The target is a bacterial polyketide cyclase.

Target sequence: MIEIDESCEVRASAQVLWQVITDFDRYADWNPFVIACAADLREGQPIDMKVQLFKHFAQPQRETIFEVNPGVAFRYGLGPGRLGALSSLRSHEVQPRGSDQSLYRSHFRLTGWLAPLTKVWLGQRLEHGFRAMTQALVTQAEALPPPLEPRP

Starting nanobody, numbered sequentially along the chain: QVQLQQSGGGLVQAGGSLRLSCAASGRTGSASAMGWFRQAPGKEREFVGGIPLKTGEITYADSVRGRFTISRDDAKATVYLQMNSLKPEDTAVYYCATVRFVPTRGLFGFTFIWGQGTQVTVSS

Predicted complex (target, then binder):
């Protein structure tokens, strides 16, 4: 099993952070790890990504959206495939931490009998990429202006 | 097509040793990793050990660590599993597999070529 967790405080509201992480068409503008993304954010729909694991090549990746909690979290991955060989889950969560403050959490899990080979092959590259994405997400969200009027 | 021919195996007393071989033939291409797996009767297939062929960093399942060793002979396109200090619970059909990463099929787009399987039986 591979499990990678990231947690980071963000000087932006949970609403702004959610807007950045779910604006998939703009991933190419800020995201050094998922350099292109397209999805209709609804359960059961595909999420299509281009993932920069290697310096000069981005891998295409199609996964399925498992869960959407609007404004709070979404999860996607590969379900258990051929005889449980490999199954993945990636989760993004945003939590309010007061006015113009939030907490970002990212969770990745890879399971199945093929997972030990994947850990040997890709484990450090995945960890590095998720960390780079987290830092870039924070930078992008903190560069946006706060909401004009936090009204009822 | 790549084919894997397994050899070795058989019946051995507890405490004994066996060496399994997995020879690649045909169009071998660039395999990315090799893995050894086993399946006991009525149980799920489980990972035994694996080697990414470019880095050579070997990983073993906890149940075999210190007893089993993976090695390779690139000139013969062959990978070996040396099994020492065998126990009755090591009784299983052992499979080798070559694993090829196919970047156009995604992050986990692996293609597998399996060997035919080799029975290993360890008597008490």
């Amino acid at each position: 099993m591979i499990e990678i967790d990231e947690s980071c405080e963000v000087r932006a509201s949970a609403q702004v952070l959610w807007q950045v992480i779910t604006d998939f068409d703009r991933y190419a503008d800020w995201n050094p790890f998922v350099i292109a993304c397209a999805a209709d954010l609804r359960e059961g729909q595909p999420i299509d990504m281009k993932v920069q694991l290697f310096k000069h090549f981005a891998q295409p990746q199609r996964e399925t959206i498992f869960e959407v909690n609007p404004g709070v979290a979404f999860r996607y991955g590969l379900g258990p495939g051929r005889l449980g060989a490999l199954s993945s889950l990636r989760s993004h969560e945003v939590q309010p931490r007061g006015s113009d403050q939030s907490l970002y959490r990212s969770h990745f899990r890879l399971t199945g009998w093929l997972a030990p080979l994947t850990k040997v092959w890709l484990g450090q590259r995945l960890e590095h990429g998720f960390r780079a994405m987290t830092q870039a997400l924070v930078t992008q969200a903190e560069a946006l202006p706060p909401p004009l009027e936090p009204r009822p | 097509q790549v084919q894997l021919q397994q050899s070795g195996g058989g019946l051995v007393q507890a405490g004994g040793s066996l060496r399994l071989s997995c020879a690649a033939s045909g169009r071998t291409g660039s395999a990315s990793a090799m893995g050894w797996f086993r399946q006991a009767p009525g149980k799920e297939r489980e990972f035994v050990g694996g080697i990414p062929l470019k880095t050579g960093e070997i990983t073993y399942a906890d149940s075999v660590r210190g007893r089993f060793t993976i090695s390779r002979d690139d000139a013969k396109a062959t990978v070996y599993l040396q099994m020492n200090s065998l126990k009755p619970e090591d009784t299983a059909v052992y499979y080798c597999a070559t694993v090829r990463f196919v970047p156009t099929r995604g992050l986990f787009g692996f293609t597998f070529i399996w060997g035919q399987g080799t029975q290993v039986t360890v008597s008490s």

All structures and binding effects described here are computed predictions, not measurements.

The first candidate carries I51V in CDR2, and its predicted annotation is affinity-neutral. Neither isoleucine nor valine makes a lasting contact with the target from this position, so removing a methyl group probably costs the interface little. The starting design remains the parent sequence, the best so far and the basis for the next substitution.

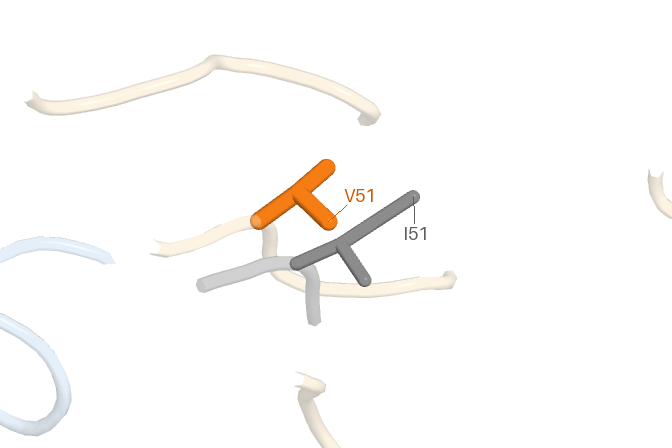
I51V, with no target residue near enough to draw; close-ups show old side chains in gray, new ones in orange and target residues in blue. Only one of the repeated predictions is pictured each time, with dashes for its possible hydrogen bonds; some don't hold up in repeat predictions, and the text doesn't count them.

If the binder is given T104D in CDR3, it is predicted to bind the target better. Thr104 grazes the target's Pro60, whereas Asp104 grazes Phe57 and Gln59, which hardly explains the gain. The pose shifts, however. The binder's Thr59 and Val99 reach the target's Trp113 and its Phe37 reaches Leu83, while contacts with the target's Val120 are lost, as is binder Phe47's contact with Pro116. The benefit may come from this reseating. T104D joins the parent sequence.

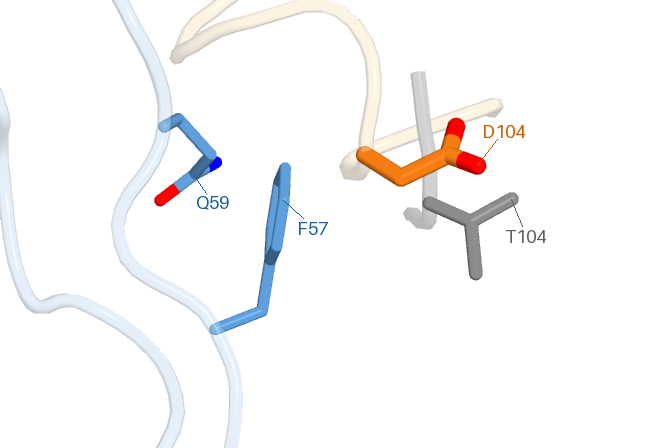
T104D beside target Phe57 and Gln59, with the old binder laid onto the new pose.

In the presence of G35S+F101I, in CDR1 and CDR3, predicted binding appears diminished. In the parent, Gly35 lightly brushes the target's Trp113, and Phe101 rests against Trp121 and Leu122. The candidate cannot be placed reliably on the target, so its contacts are unknown. Serine may crowd a tight spot, or branched isoleucine may fit poorly where a flat ring lay. Neither is kept.

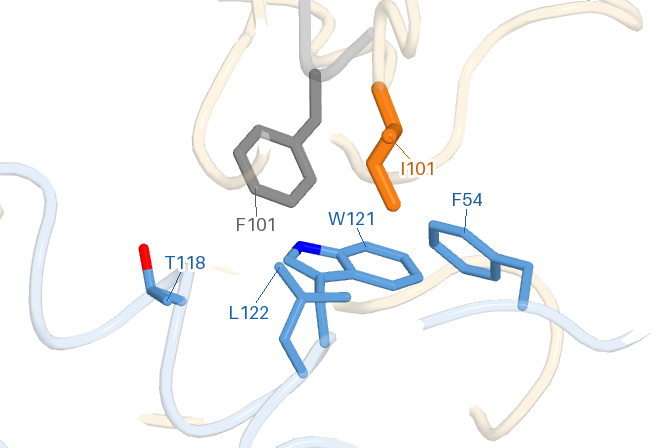
F101I with target Phe54, Thr118, Trp121 and Leu122.

With F112P in CDR3, the modelled association seems to deteriorate. The parent's Phe112 lies against the target's Leu83 and Trp113, and the proline variant has no dependable pose. Proline removes the aromatic ring and restricts the backbone, either of which could unsettle this end of the loop. Phe112 stays.

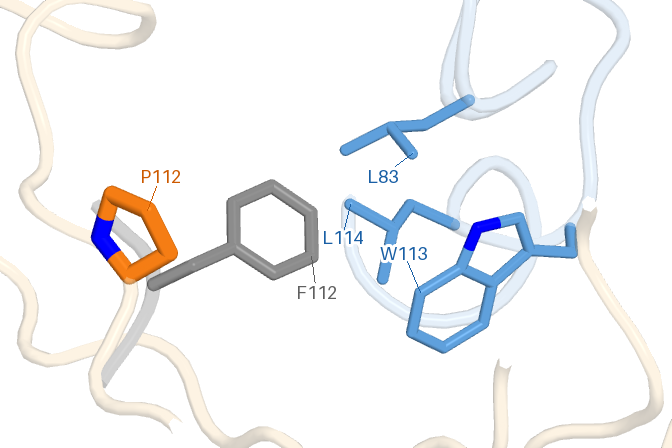
F112P near target Leu83, Trp113 and Leu114, with the variant laid onto the earlier pose.

E57W within CDR2 is predicted to disfavor binding. The binder's Glu57 sits against the target's Pro116, but tryptophan gives up that contact and only skims Val120. The large ring apparently finds no surface to settle on, so the parent is unchanged.

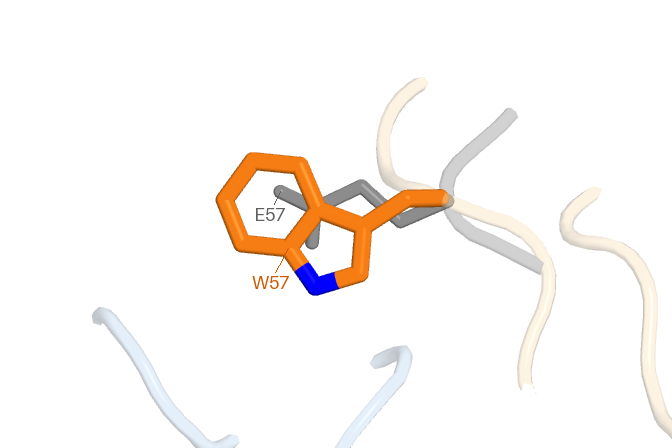
E57W, with the old binder laid onto the new pose and no target residue near enough to draw.

The predicted annotation for S32K+F112V, in CDR1 and CDR3, is affinity-reducing. The parent's Ser32 meets the target's Leu117 and its Phe112 covers Leu83 and Trp113, while the candidate yields no trustworthy complex. A long, charged lysine may suit leucine poorly, and valine may be too short to replace the ring. The two effects cannot be separated, and both substitutions are dropped.

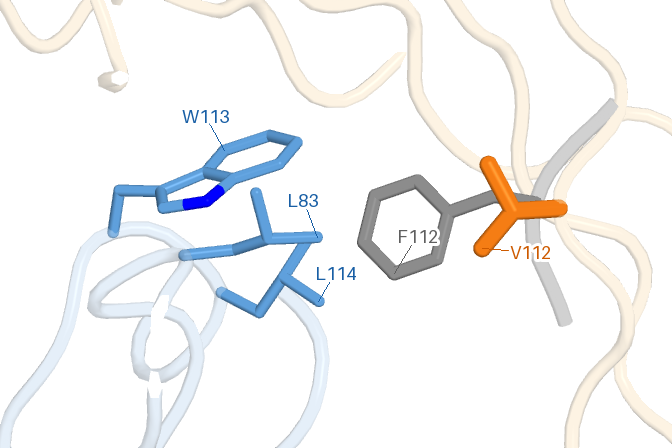
F112V near target Leu83, Trp113 and Leu114, with the variant laid onto the earlier pose.

If the binder is given P52I in CDR2, it is expected to bind far better. Pro52 reaches only the target's Leu117, whereas Ile52 nestles among Trp113, Leu114, Pro116 and Leu117. Its branched hydrocarbon probably fills this nonpolar patch at the start of a target helix, shielding more of it from water. Elsewhere, binder Phe110 gains the target's Arg82 and binder Val99 loses Trp113. P52I is carried forward.

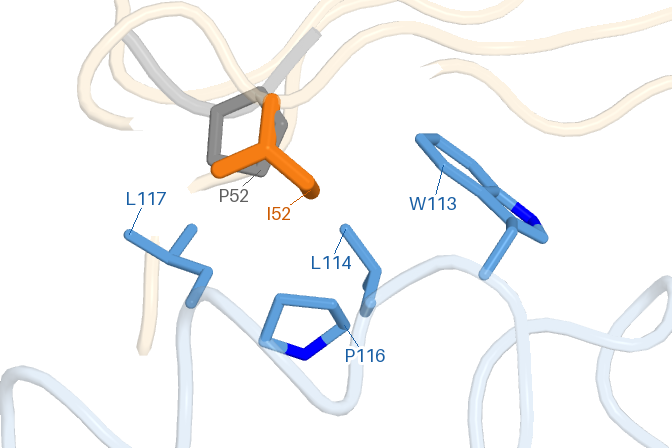
P52I with target Trp113, Leu114, Pro116 and Leu117.

In the presence of P103A in CDR3, predicted binding appears unaffected. Pro103 has only glancing contact with the target's Phe57, Gln59 and Trp121. Ala103 instead forms a backbone hydrogen bond to Gln59. The exchange seems roughly even, showing that a new hydrogen bond need not bring a net gain. The parent keeps proline.

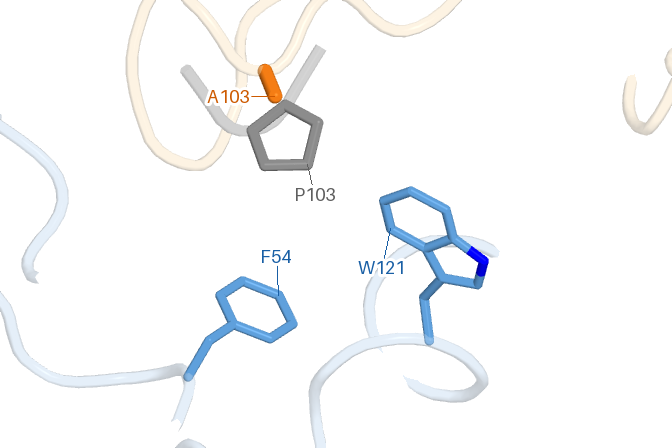
P103A with target Phe54 and Trp121.

With P103L+L107P in CDR3, the computed association seems to improve. Leu103 makes the backbone hydrogen bond to the target's Gln59 and also leans on Phe54 and Trp121. Pro107 keeps Leu107's packing with the target's Leu53 and Gln61 and adds Gln59, but loses Val51 and the hydrogen bond to Gln61. The binder's Phe108 also reaches Leu126. Extra nonpolar contact or a stiffer loop could be responsible, and both substitutions enter the parent sequence.

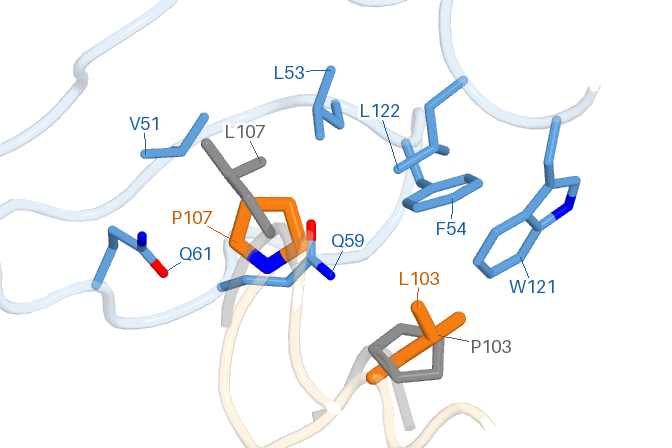
P103L+L107P with target Val51, Leu53, Phe54, Gln59, Gln61, Trp121 and Leu122.

F101L within CDR3 has a neutral predicted influence on binding. Phe101 lies across the target's Leu117 and Trp121, while leucine only just reaches Trp121. Since less contact brings no clear penalty, the ring does not seem essential in this parent. The substitution is not adopted.

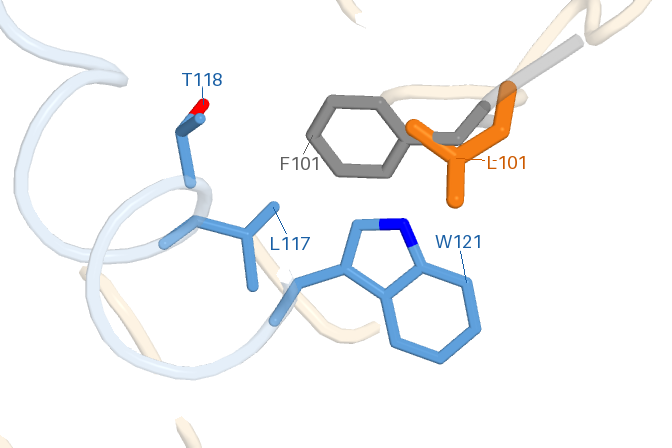
F101L with target Leu117, Thr118 and Trp121.

The computed annotation for T111V in CDR3 is affinity-neutral. Threonine and valine are similar in shape, and neither steadily engages the target here. The binder's Phe112 gains contact with Arg82, and its Leu103 loses Trp121, with no evident net effect. Thr111 remains.

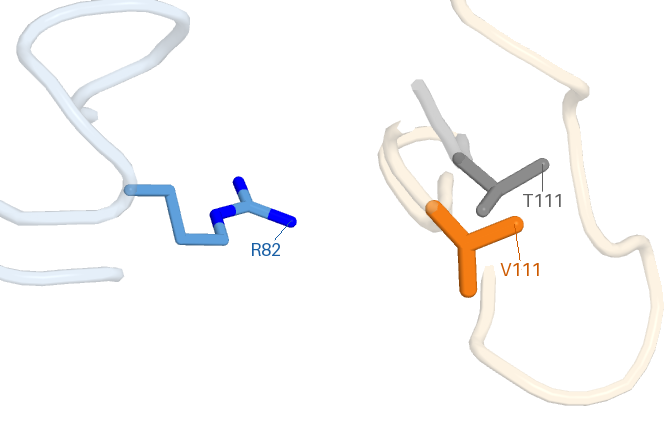
T111V near target Arg82.

If the binder is given F101W+F110W in CDR3, it is predicted to bind worse. Trp101 meets the same target residues as phenylalanine, Leu117 and Trp121. Trp110 retains Ala85, Leu86 and Leu114 but loses Arg82, while binder Ala33 picks up Trp113. The larger rings reach no new partners and may strain the fit, though neither can be blamed individually. Both phenylalanines stay.

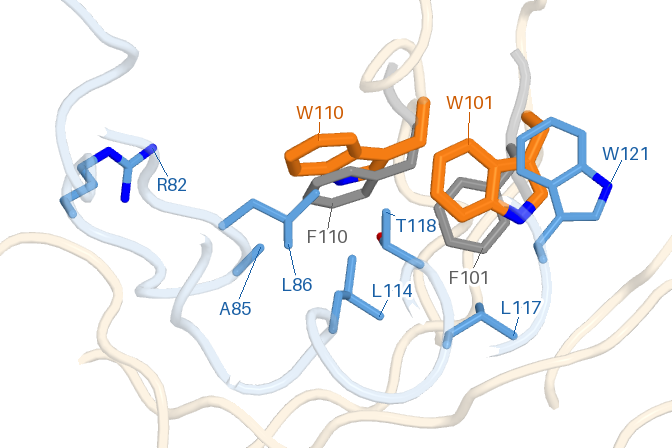
F101W+F110W with target Arg82, Ala85, Leu86, Leu114, Leu117, Thr118 and Trp121.

In the presence of T111I in CDR3, modelled binding appears unaffected. Like threonine and valine, isoleucine finds no stable partner on the target, and binder Leu103 again slips off Trp121. Added hydrophobicity seems to offer little where a side chain has nothing to cover. The parent stands.

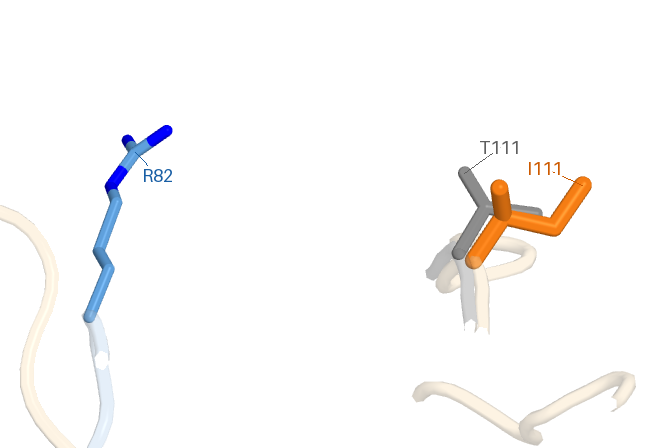
T111I near target Arg82.

With K54I+F112Y, in CDR2 and CDR3, the predicted association seems to improve. The binder's Lys54 has no persistent contact, but Ile54 settles against the target's Leu117. Tyr112 preserves the ring's contact with Leu83, adds packing with Arg82 and hydrogen-bonds to that residue's backbone. Binder Ala33 also gains Trp113, and framework Arg45 gains Leu83. Both the nonpolar contact and the hydrogen bond are plausible contributors, and the pair is carried forward.

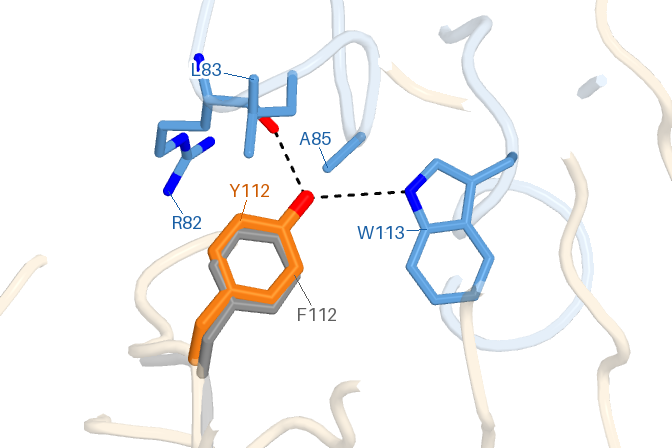
F112Y with target Arg82, Leu83, Ala85 and Trp113.

A33T+L103G, within CDR1 and CDR3, is predicted to disfavor binding. Thr33 adds the target's Leu114 to alanine's contact with Trp113, but Gly103 loses the backbone hydrogen bond to Gln59. Binder Gly106 also loses its backbone pairing with the target's Pro60, and Pro107 trades Leu53 for Leu122. Glycine's flexibility may loosen the loop despite new contacts from binder residues 110 and 112, although threonine could share the blame. Neither is retained.

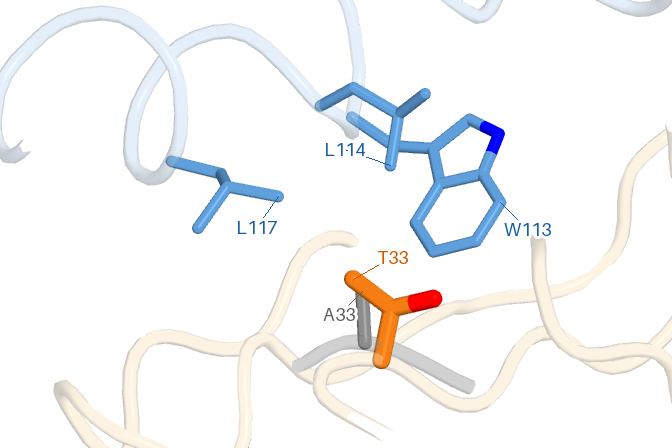
A33T with target Trp113, Leu114 and Leu117.

The predicted annotation for F108Y+G109P in CDR3 is affinity-reducing. The binder's Phe108 occupies a largely nonpolar pocket formed by the target's Leu78, Phe108, Leu110, Thr118 and Leu126. Of these, Tyr108 keeps only Leu78, moving toward Gly81, Arg82 and Leu86 and hydrogen-bonding to the backbone of Gly79. Pro109 brushes Leu86 where glycine brushed Arg82, and binder Gly106 loses its bond to Pro60. The hydroxyl may be unwelcome in the pocket, or proline may distort the loop. The parent is unchanged.

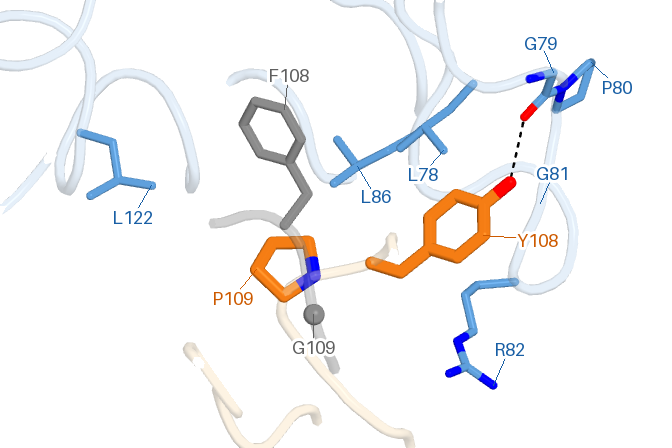
F108Y+G109P with target Leu78, Gly79, Pro80, Gly81, Arg82, Leu86 and Leu122.

If the binder is given F108H+Y112W in CDR3, it is expected to bind far worse. His108 touches the target's Leu78 and Leu86 and hydrogen-bonds to Gln61, but abandons the rest of the pocket. Trp112 spreads over Leu83, Ala85, Trp113 and Leu114, yet lacks tyrosine's bond to Arg82. The backbone bonds from binder Leu103 to Gln59 and Gly106 to Pro60 also disappear. A polar ring leaving a hydrophobic pocket is a plausible cause, though it is not tested alone. Both substitutions are discarded.

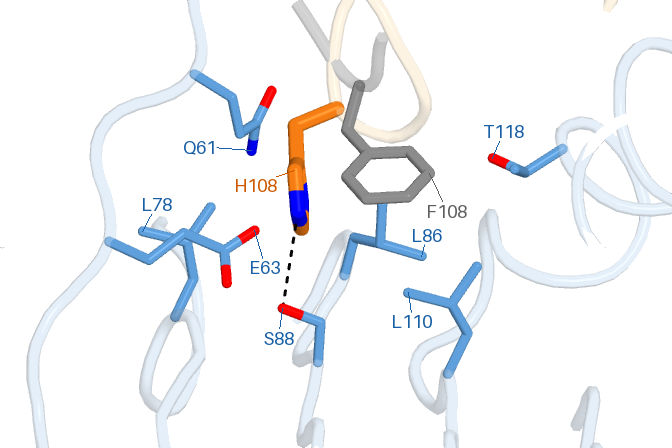
F108H with target Gln61, Glu63, Leu78, Leu86, Ser88, Leu110 and Thr118.

The best design is therefore P52I+K54I+P103L+T104D+L107P+F112Y. It has a confidently modelled interface and is predicted to bind far better than the starting nanobody.

Final sequence: QVQLQQSGGGLVQAGGSLRLSCAASGRTGSASAMGWFRQAPGKEREFVGGIILITGEITYADSVRGRFTISRDDAKATVYLQMNSLKPEDTAVYYCATVRFVLDRGPFGFTYIWGQGTQVTVSS

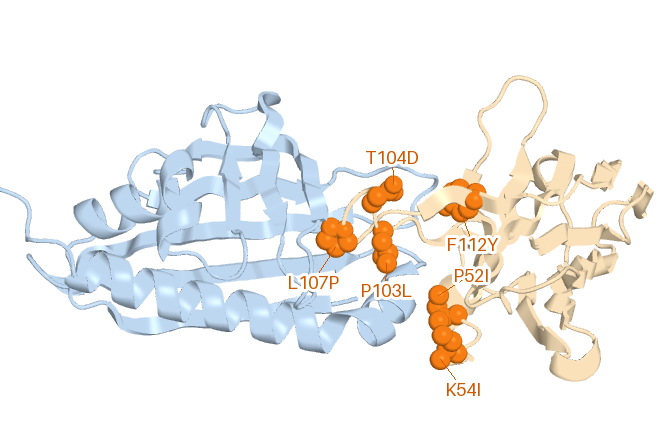
The final complex, with the target pale blue, the binder pale orange and side chains that differ from the start as orange spheres.

The predictions favor a binder that covers this target's nonpolar surfaces with well-fitted side chains. The clearest gain comes from isoleucine at binder position 52, against the target's Trp113, Leu114, Pro116 and Leu117, and Ile54 extends that coverage. In CDR3, they favor keeping Phe108 in the leucine-rich pocket and Phe110 against the target's Leu86 and Leu114. Position 112 suits phenylalanine or tyrosine beside the target's Leu83, with tyrosine also bonding to the Arg82 backbone. Framework residues Phe37, Arg45, Phe47 and Trp114 complete the cover over the target's Leu83 and Trp113.

The favored loop has Leu103, Asp104 and Pro107, with the backbones of binder residues 103 and 106 bonded to the target's Gln59 and Pro60. Position 101 accepts phenylalanine or leucine, and conservative changes at 51 and 111 make little difference. The predictions argue against tryptophan at 57 and proline at 112. Less certainly, because these changes are tested only in pairs, they discourage polar rings at 108, glycine at 103, valine at 112 and tryptophan at 101, 110 or 112.